The target is a SnoaL-like domain-containing protein from Mycobacterium.

Target sequence: MNHLRVTDVLYELVFSCERTIEELVDAYFADDYEHRINGTVQTRGEFAAMARAARSNIVEGTATTLDEFWVGDCYAERHVLEVTRRDGSTGRTEVYIIGQYAADGRFARLNEAGVEVPSS

Starting nanobody (both chains numbered sequentially, with no antibody numbering scheme): QVQLQESGGGLVQAGGSLRLSCAASGSDVSKYITTWYRQAPGKQREWVATMDYDGTTDYASSVEGRFTLSRDNAKNTVYLQMNSLKPEDTAVYYCNLYESYINYWGQGTQVTVSS

Co-folded model of the target and the binder:
Amino acid sequence: MNHLRVTDVLYELVFSCERTIEELVDAYFADDYEHRINGTVQTRGEFAAMARAARSNIVEGTATTLDEFWVGDCYAERHVLEVTRRDGSTGRTEVYIIGQYAADGRFARLNEAGVEVPSS
Amino acid sequence: QVQLQESGGGLVQAGGSLRLSCAASGSDVSKYITTWYRQAPGKQREWVATMDYDGTTDYASSVEGRFTLSRDNAKNTVYLQMNSLKPEDTAVYYCNLYESYINYWGQGTQVTVSS
């Protein structure tokens, strides 16, 4: 069974720019989707706004999966996100996600935490 | 350290207007995604509006057309203009600045809309 992967969805949201954020959110995130980032809960609409902001500010980057685990409808993954922003600055972030799929296979919840890591 | 101070809350009759301010110090506000939230007693915190790095705005459907975000980079301040206020807009309004998995929060400003 093929499951949605955070890094694939992140690529479509931020790097590929072939579909609108609205189309992607509808395709991959449940209607009652809740996003939590470093302890702050975001609604589905807020998540979409934040994804749109990220897309507008990032000119290129990669998301490299380090760990992935599936147990029933639960999903956990760890990745390194490397980005170049519109102002030329770069960032490297190690991201930890634990989440849950909805019955239809879309993400129901994702809880993420991230920390900036040194470039090298 | 980034620090935020909200202001501009108060008591207003339905149909009235208020302008909330979120003044930042310690860093340029334009380096952050700015979000206004509100929370009524006993309710979950509700997203109101977001301004991204280039000033593009998004609004919750409950406030779209009535609320407007703007930014004054010289004053390092983001504003929430609230028009056509309704009793259901009564809440404590919070400003949040976000970048790279770090959130900075203000202490909140009370808005009360009487019928």

All structures and effects on binding described here are inferred by computation, and none has been measured.

With the starting nanobody as the reference, the first trial is D52E/Y53L/D54S, which comes out behind in the prediction. All three positions are in CDR2. In the reference, binder D52 and Y53 rest against A53 on a target helix, Y53 also reaches target N57, and binder D54 forms a salt bridge with target R86. The variant lengthens one acid, removes the ring and neutralizes the other acid. It cannot be placed reliably on the target, so the damage is hard to assign.

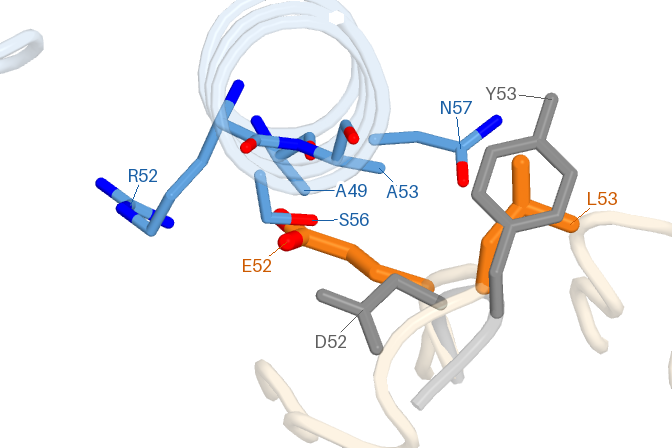
D52E and Y53L laid onto the reference pose near target R52, A53 and N57, with old side chains in gray, new ones in orange and target residues in blue. Each close-up shows one of several predicted models, with close polar atoms joined by dashes; the description keeps to bonds found in a majority of the models.

Next is D52Y/Y98K, and predicted affinity decreases. Position 52 gains a bulky ring where it faces target A53. In CDR3, binder Y98 normally lies against target I37 and M50, and lysine brings a charge to that greasy patch. Either could be costly, but the model settles on no dependable pose to distinguish them.

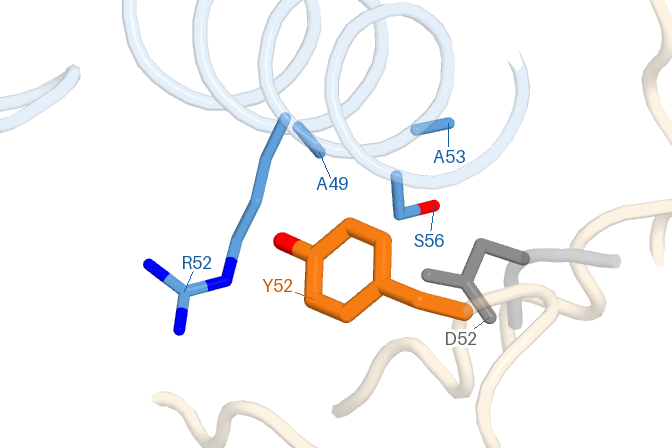
D52Y beside target A49, R52, A53 and S56.

I33R/Y98W is predicted to be harmful. Binder I33, in CDR1, contacts target M50 and A53, so it shares M50 with binder Y98. A long, charged arginine and a larger ring may be more than this nonpolar area can accommodate, although the variant's placement is too uncertain to confirm that.

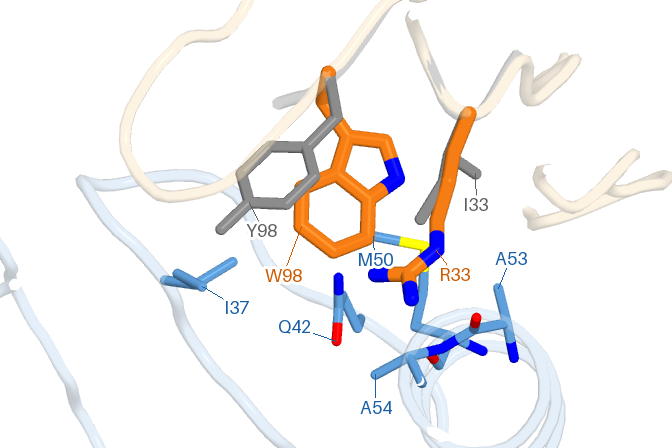
I33R and Y98W overlaid on the reference pose, with target I37, M50 and A53.

With Y101F alone, the modelled interface deteriorates. This CDR3 tyrosine sits against target N38 and the strand residues I37, T93, V95, E112, A113 and G114. Its backbone hydrogen-bonds to target N38 and its side chain to target E112. Phenylalanine lacks only the hydroxyl, yet no convincing pose remains, which suggests that the bond to E112 helps hold the loop in place.

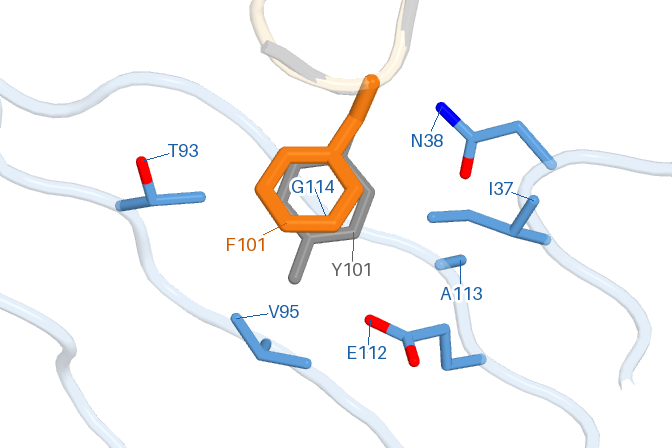
Y101F superimposed on the reference pose among target I37, N38, T93 and E112.

S100R/Y101F also falls behind the reference in the prediction. Binder S100 only grazes target R85 and E116, so an arginine there could meet either a like or an opposite charge. With the binding mode unresolved, we learn only that it does not make up for the missing hydroxyl next door.

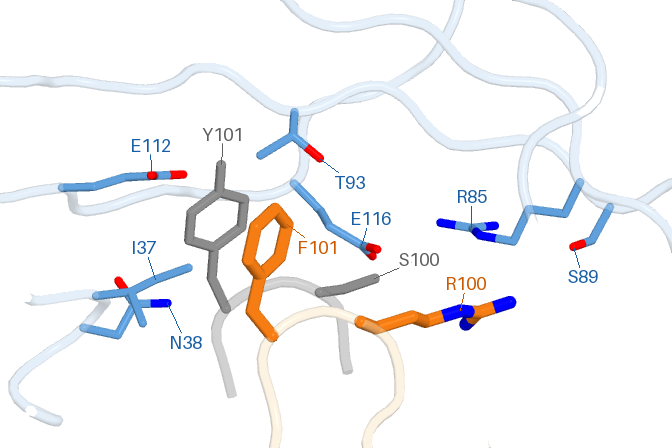
S100R and Y101F near target N38, R85, E112 and E116.

For Y53E, predicted affinity goes down. The binder's tyrosine covers target A53 and N57 with a flat ring, whereas glutamate is flexible, charged and costly to remove from water. The new contacts cannot be read with confidence, but losing that cover is a reasonable explanation.

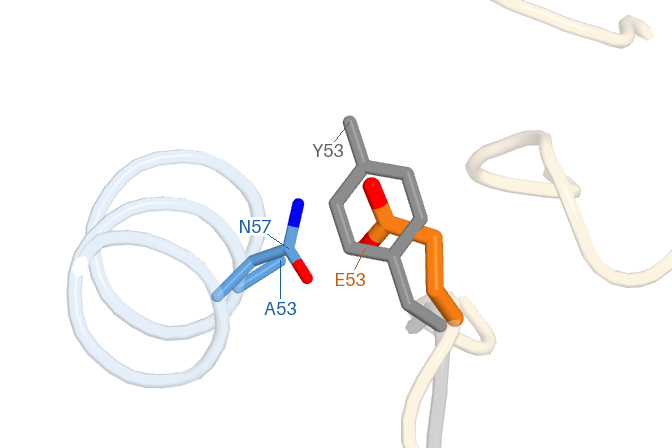
Y53E set onto the reference pose beside target A53 and N57.

The modelled interface gets worse with I33L/D58N/Y101G. Leucine reshapes the contact with target M50 and A53. Binder D58, in CDR2, touches target A49 and pairs with target R52, a salt bridge that neutral asparagine cannot make. Glycine removes the whole side chain at 101. That looks like the heaviest loss, though there is no trustworthy pose and the mutations are not tested separately.

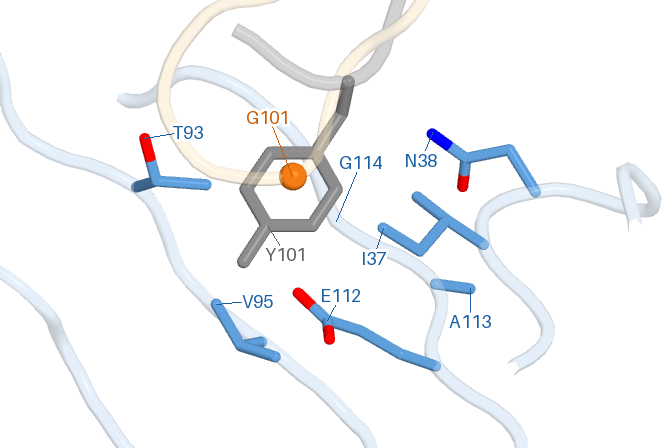
Y101G with target I37, N38, T93, V95 and E112.

D58Q/S100G/Y101N is predicted to hurt binding. Again the charge opposite target R52 disappears, while glycine probably loosens CDR3 and asparagine is too short to fill the tyrosine's place on the target strands. These are chemical expectations, since the variant finds no well-defined position.

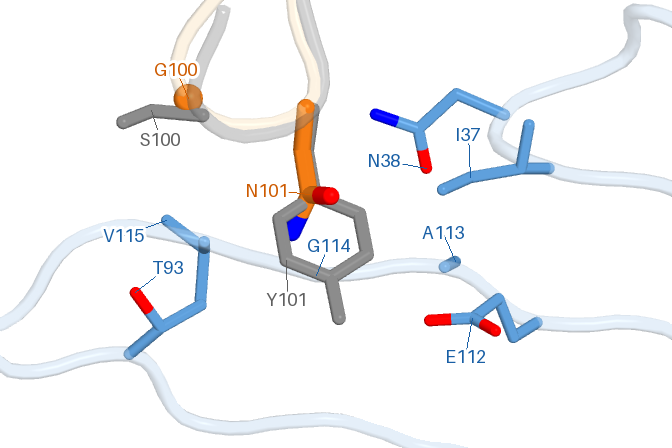
S100G and Y101N laid onto the reference pose near target I37, N38, T93 and E112.

Y53L, this time on its own, comes out behind in the prediction. Leucine is hydrophobic, but it does not maintain the pose in which binder Y53 meets target A53 and N57. Taken with the glutamate result, this suggests that the tyrosine's shape and reach matter more than greasiness alone.

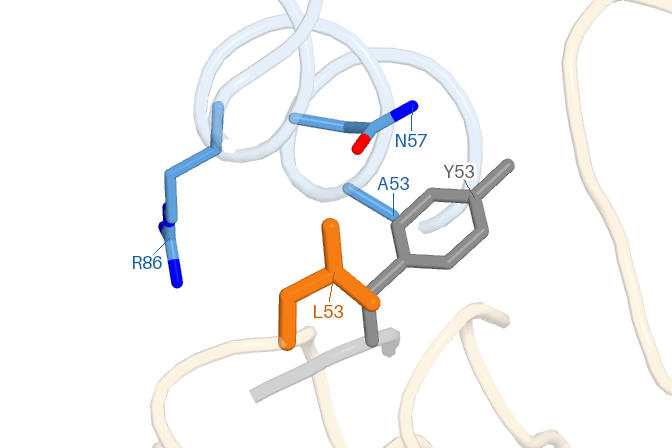
Y53L near target A53, N57 and R86.

Predicted affinity drops with D58E/E99D. Both charges are preserved, but the acid facing target R52 gets longer and the CDR3 acid facing target R85 gets shorter. Salt bridges depend on distance and angle, so even conservative swaps can upset them. The modelled complex is too uncertain to say whether one or both are responsible.

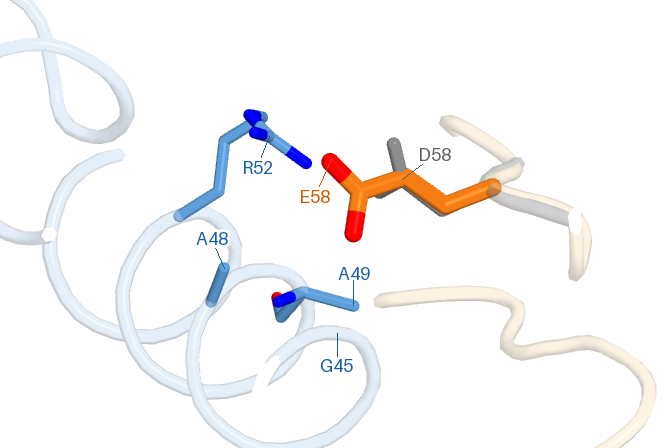
D58E overlaid on the reference pose, with target G45, A49 and R52.

D52A comes out far ahead in the prediction. Alanine keeps the contact with target A53 that aspartate made, now as one small nonpolar side chain against another. The likely benefit is that a carboxylate no longer has to sit against the helix without a partner. The salt bridge between binder D54 and target R86 is lost, so it appears dispensable. Elsewhere, binder S100 now hydrogen-bonds to target E116, and binder Y98 eases away from target I37. This variant becomes the reference.

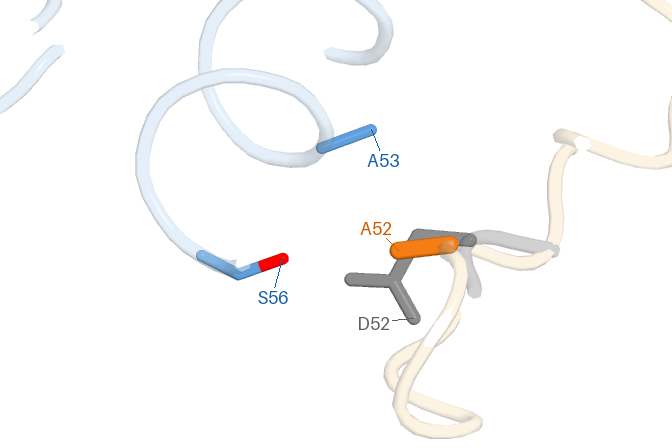
D52A beside target A53 and S56.

Against the new reference, A52M/S100N/Y101W is predicted to be very harmful. Methionine puts bulk back opposite target A53, asparagine replaces the serine bonded to target E116, and tryptophan swaps the hydroxyl that reaches target E112 for a larger ring system. No credible pose emerges. Crowding at 52 or 101 is plausible, but the result says little about asparagine itself.

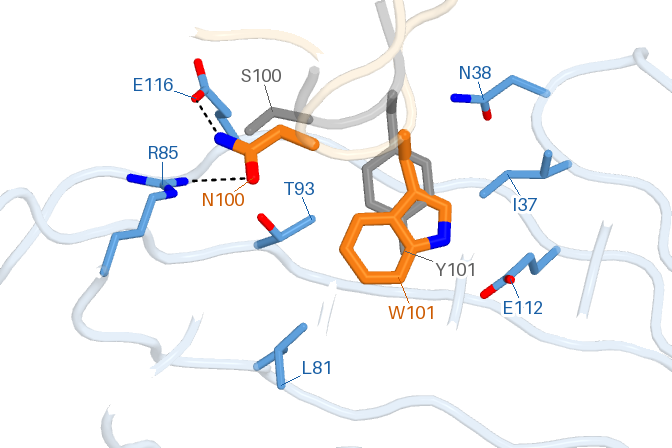
S100N and Y101W near target N38, R85, T93, E112 and E116.

With A52D/D58E, the modelled interface deteriorates sharply. This restores the aspartate facing target A53 and lengthens the acid that lies against target A49 and R52. The binder's position becomes uncertain. Undoing D52A could account for much of the drop, so the added cost of E58 is unclear.

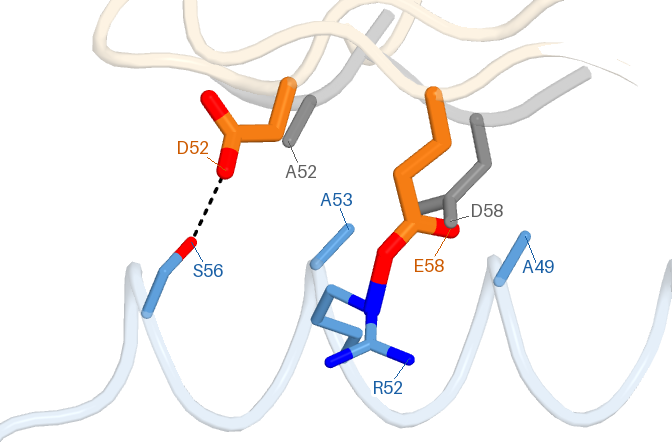
A52D and D58E along target A49, R52, A53 and S56.

Y98I/E99L/Y101G produces a large decrease in predicted affinity. CDR3 gives up the ring on target M50, the charge paired with target R85, and the tyrosine spanning the strands near target E112. With so much removed together, the lack of a reliable pose is unsurprising, and no individual loss can be weighed.

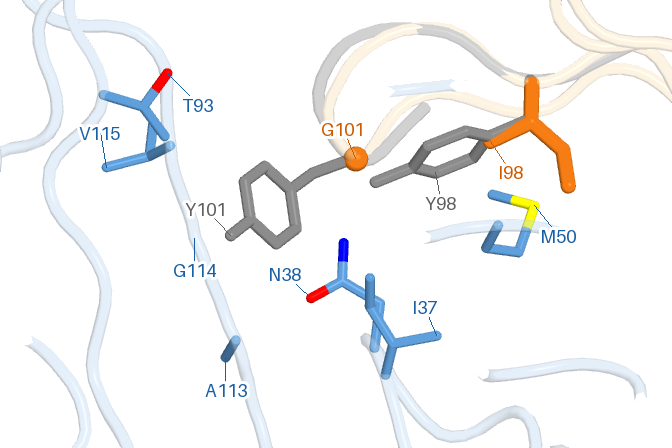
Y98I and Y101G placed on the reference pose, with target I37, N38, M50 and T93.

V29L/S100N/N103Q is predicted to be helpful. In CDR3, N100 hydrogen-bonds to target T93 in place of the serine's bond to target E116. Position 103 had no persistent contact as asparagine, but the longer glutamine reaches target T40 and hydrogen-bonds to it. Binder Y98 also regains target I37. Position 29, in CDR1, makes no lasting contact either way. The new bonds to the threonines are a plausible source of the gain, though no mutation is isolated. All three are carried into the reference.

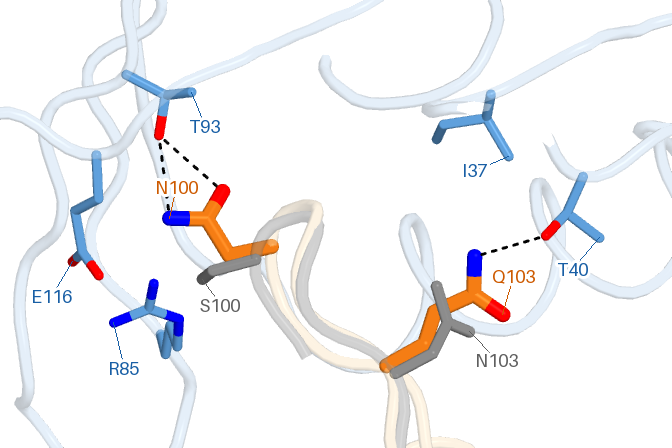
S100N and N103Q with target T40, T93 and E116.

The prediction puts T50N/Y53N/Y101H behind this reference. In CDR2, binder T50 sat against target A49, whereas asparagine only brushes the helix. Binder N53 retains target N57 but loses target A53. H101 preserves the hydrogen bonds to target N38 and E112, yet its smaller ring no longer rests on target N38, T93 or A113. The common thread seems to be thinner packing, which the surviving hydrogen bonds do not offset.

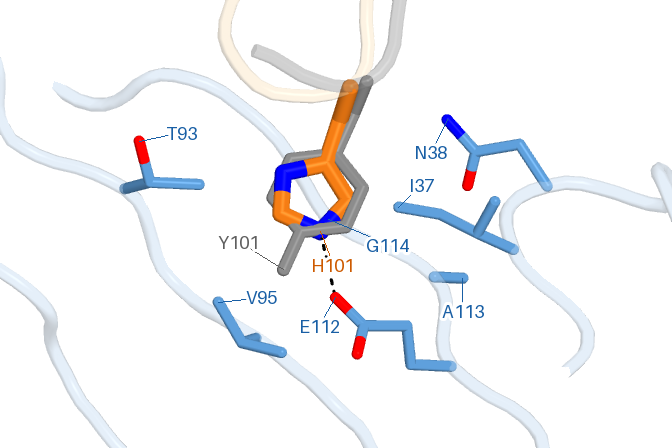
Y101H among target I37, N38, T93, V95 and E112.

For I33L/N100I/Y101N, predicted affinity falls steeply. Binder L33 still meets target M50 and A53. I100 touches target T93, but its side chain cannot hydrogen-bond to it. N101 keeps the backbone bond to target N38 and adds a side-chain bond there, while losing target E112 and most of the tyrosine's footprint. Binder T50 also comes off target A49. The retreat from the strands is the likeliest main cost, although the mutations are not separated.

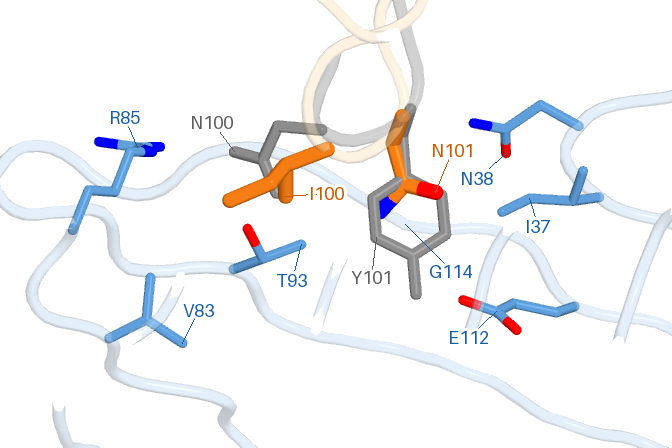
N100I and Y101N near target N38, T93, E112 and G114.

T57V/N100L/Q103N makes the modelled interface worse. Binder position 57, in CDR2, has no consistent target contact before or after. L100 trades the hydrogen bond to target T93 for a contact with target G91, and the shorter N103 no longer reaches target T40. Both threonine bonds go together, which supports their value without telling us which matters more.

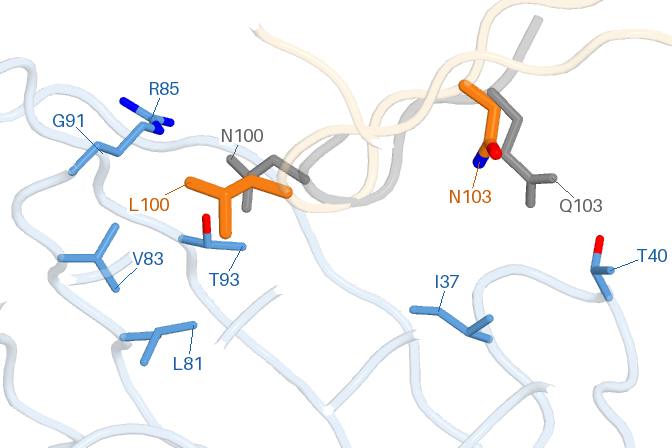
N100L and Q103N with target T40, G91 and T93.

D28T/Q103R comes out ahead in the prediction. Binder R103 keeps the hydrogen bond to target T40 and also lies against that residue, as suits a long side chain with a polar tip. Position 28, in CDR1, makes no sustained contact as either residue. The closer fit at T40 is the visible change, but an indirect effect of D28T or of the more positive overall charge cannot be excluded. Both mutations are kept.

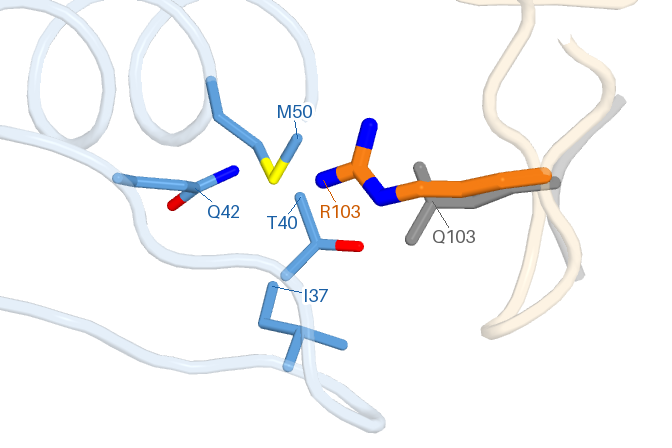
Q103R near target I37, T40, Q42 and M50.

That variant is the best design overall. It differs from the start by D28T/V29L/D52A/S100N/N103R, has a confidently modelled interface, and is far ahead of the starting nanobody in the prediction.

Final sequence: QVQLQESGGGLVQAGGSLRLSCAASGSTLSKYITTWYRQAPGKQREWVATMAYDGTTDYASSVEGRFTLSRDNAKNTVYLQMNSLKPEDTAVYYCNLYENYIRYWGQGTQVTVSS

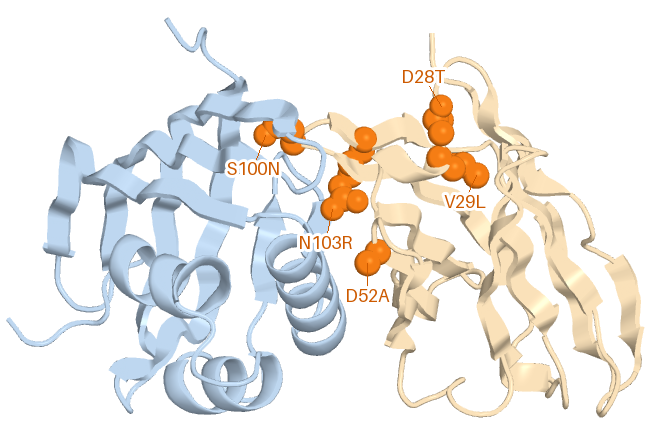
The whole final complex, with the target in pale blue, the binder in pale orange and side chains that differ from the start as orange spheres.

On the target's helix, the predictions favor close, mostly nonpolar packing. Binder position 52 does best as a small, uncharged alanine opposite target A53, the clearest single gain, with tyrosine at 53 covering target A53 and N57. Binder I33 and Y98 enclose target M50, with Y98 also on target I37, and binder T50 meets target A49. The framework takes part too, although it was never varied: binder Y37 hydrogen-bonds to target E46, and binder W47 lies over target G45, E46 and A49.

On the strands, the predictions favor tyrosine at binder position 101, combining a broad ring, a hydroxyl for target E112 and a backbone bond to target N38. Around it they favor polar side chains that reach the target's threonines, namely asparagine at 100 for T93 and glutamine or arginine at 103 for T40. The binder's D58 and E99 remain paired with target R52 and R85, though the evidence for them, as for I33, T50 and Y98, comes only from combined mutations.

The changes to avoid, going by these predictions, are charge or bulk at binder position 52, replacing the tyrosine at 53 or 101, greasy side chains at 100, and shortening 103 until it no longer reaches target T40.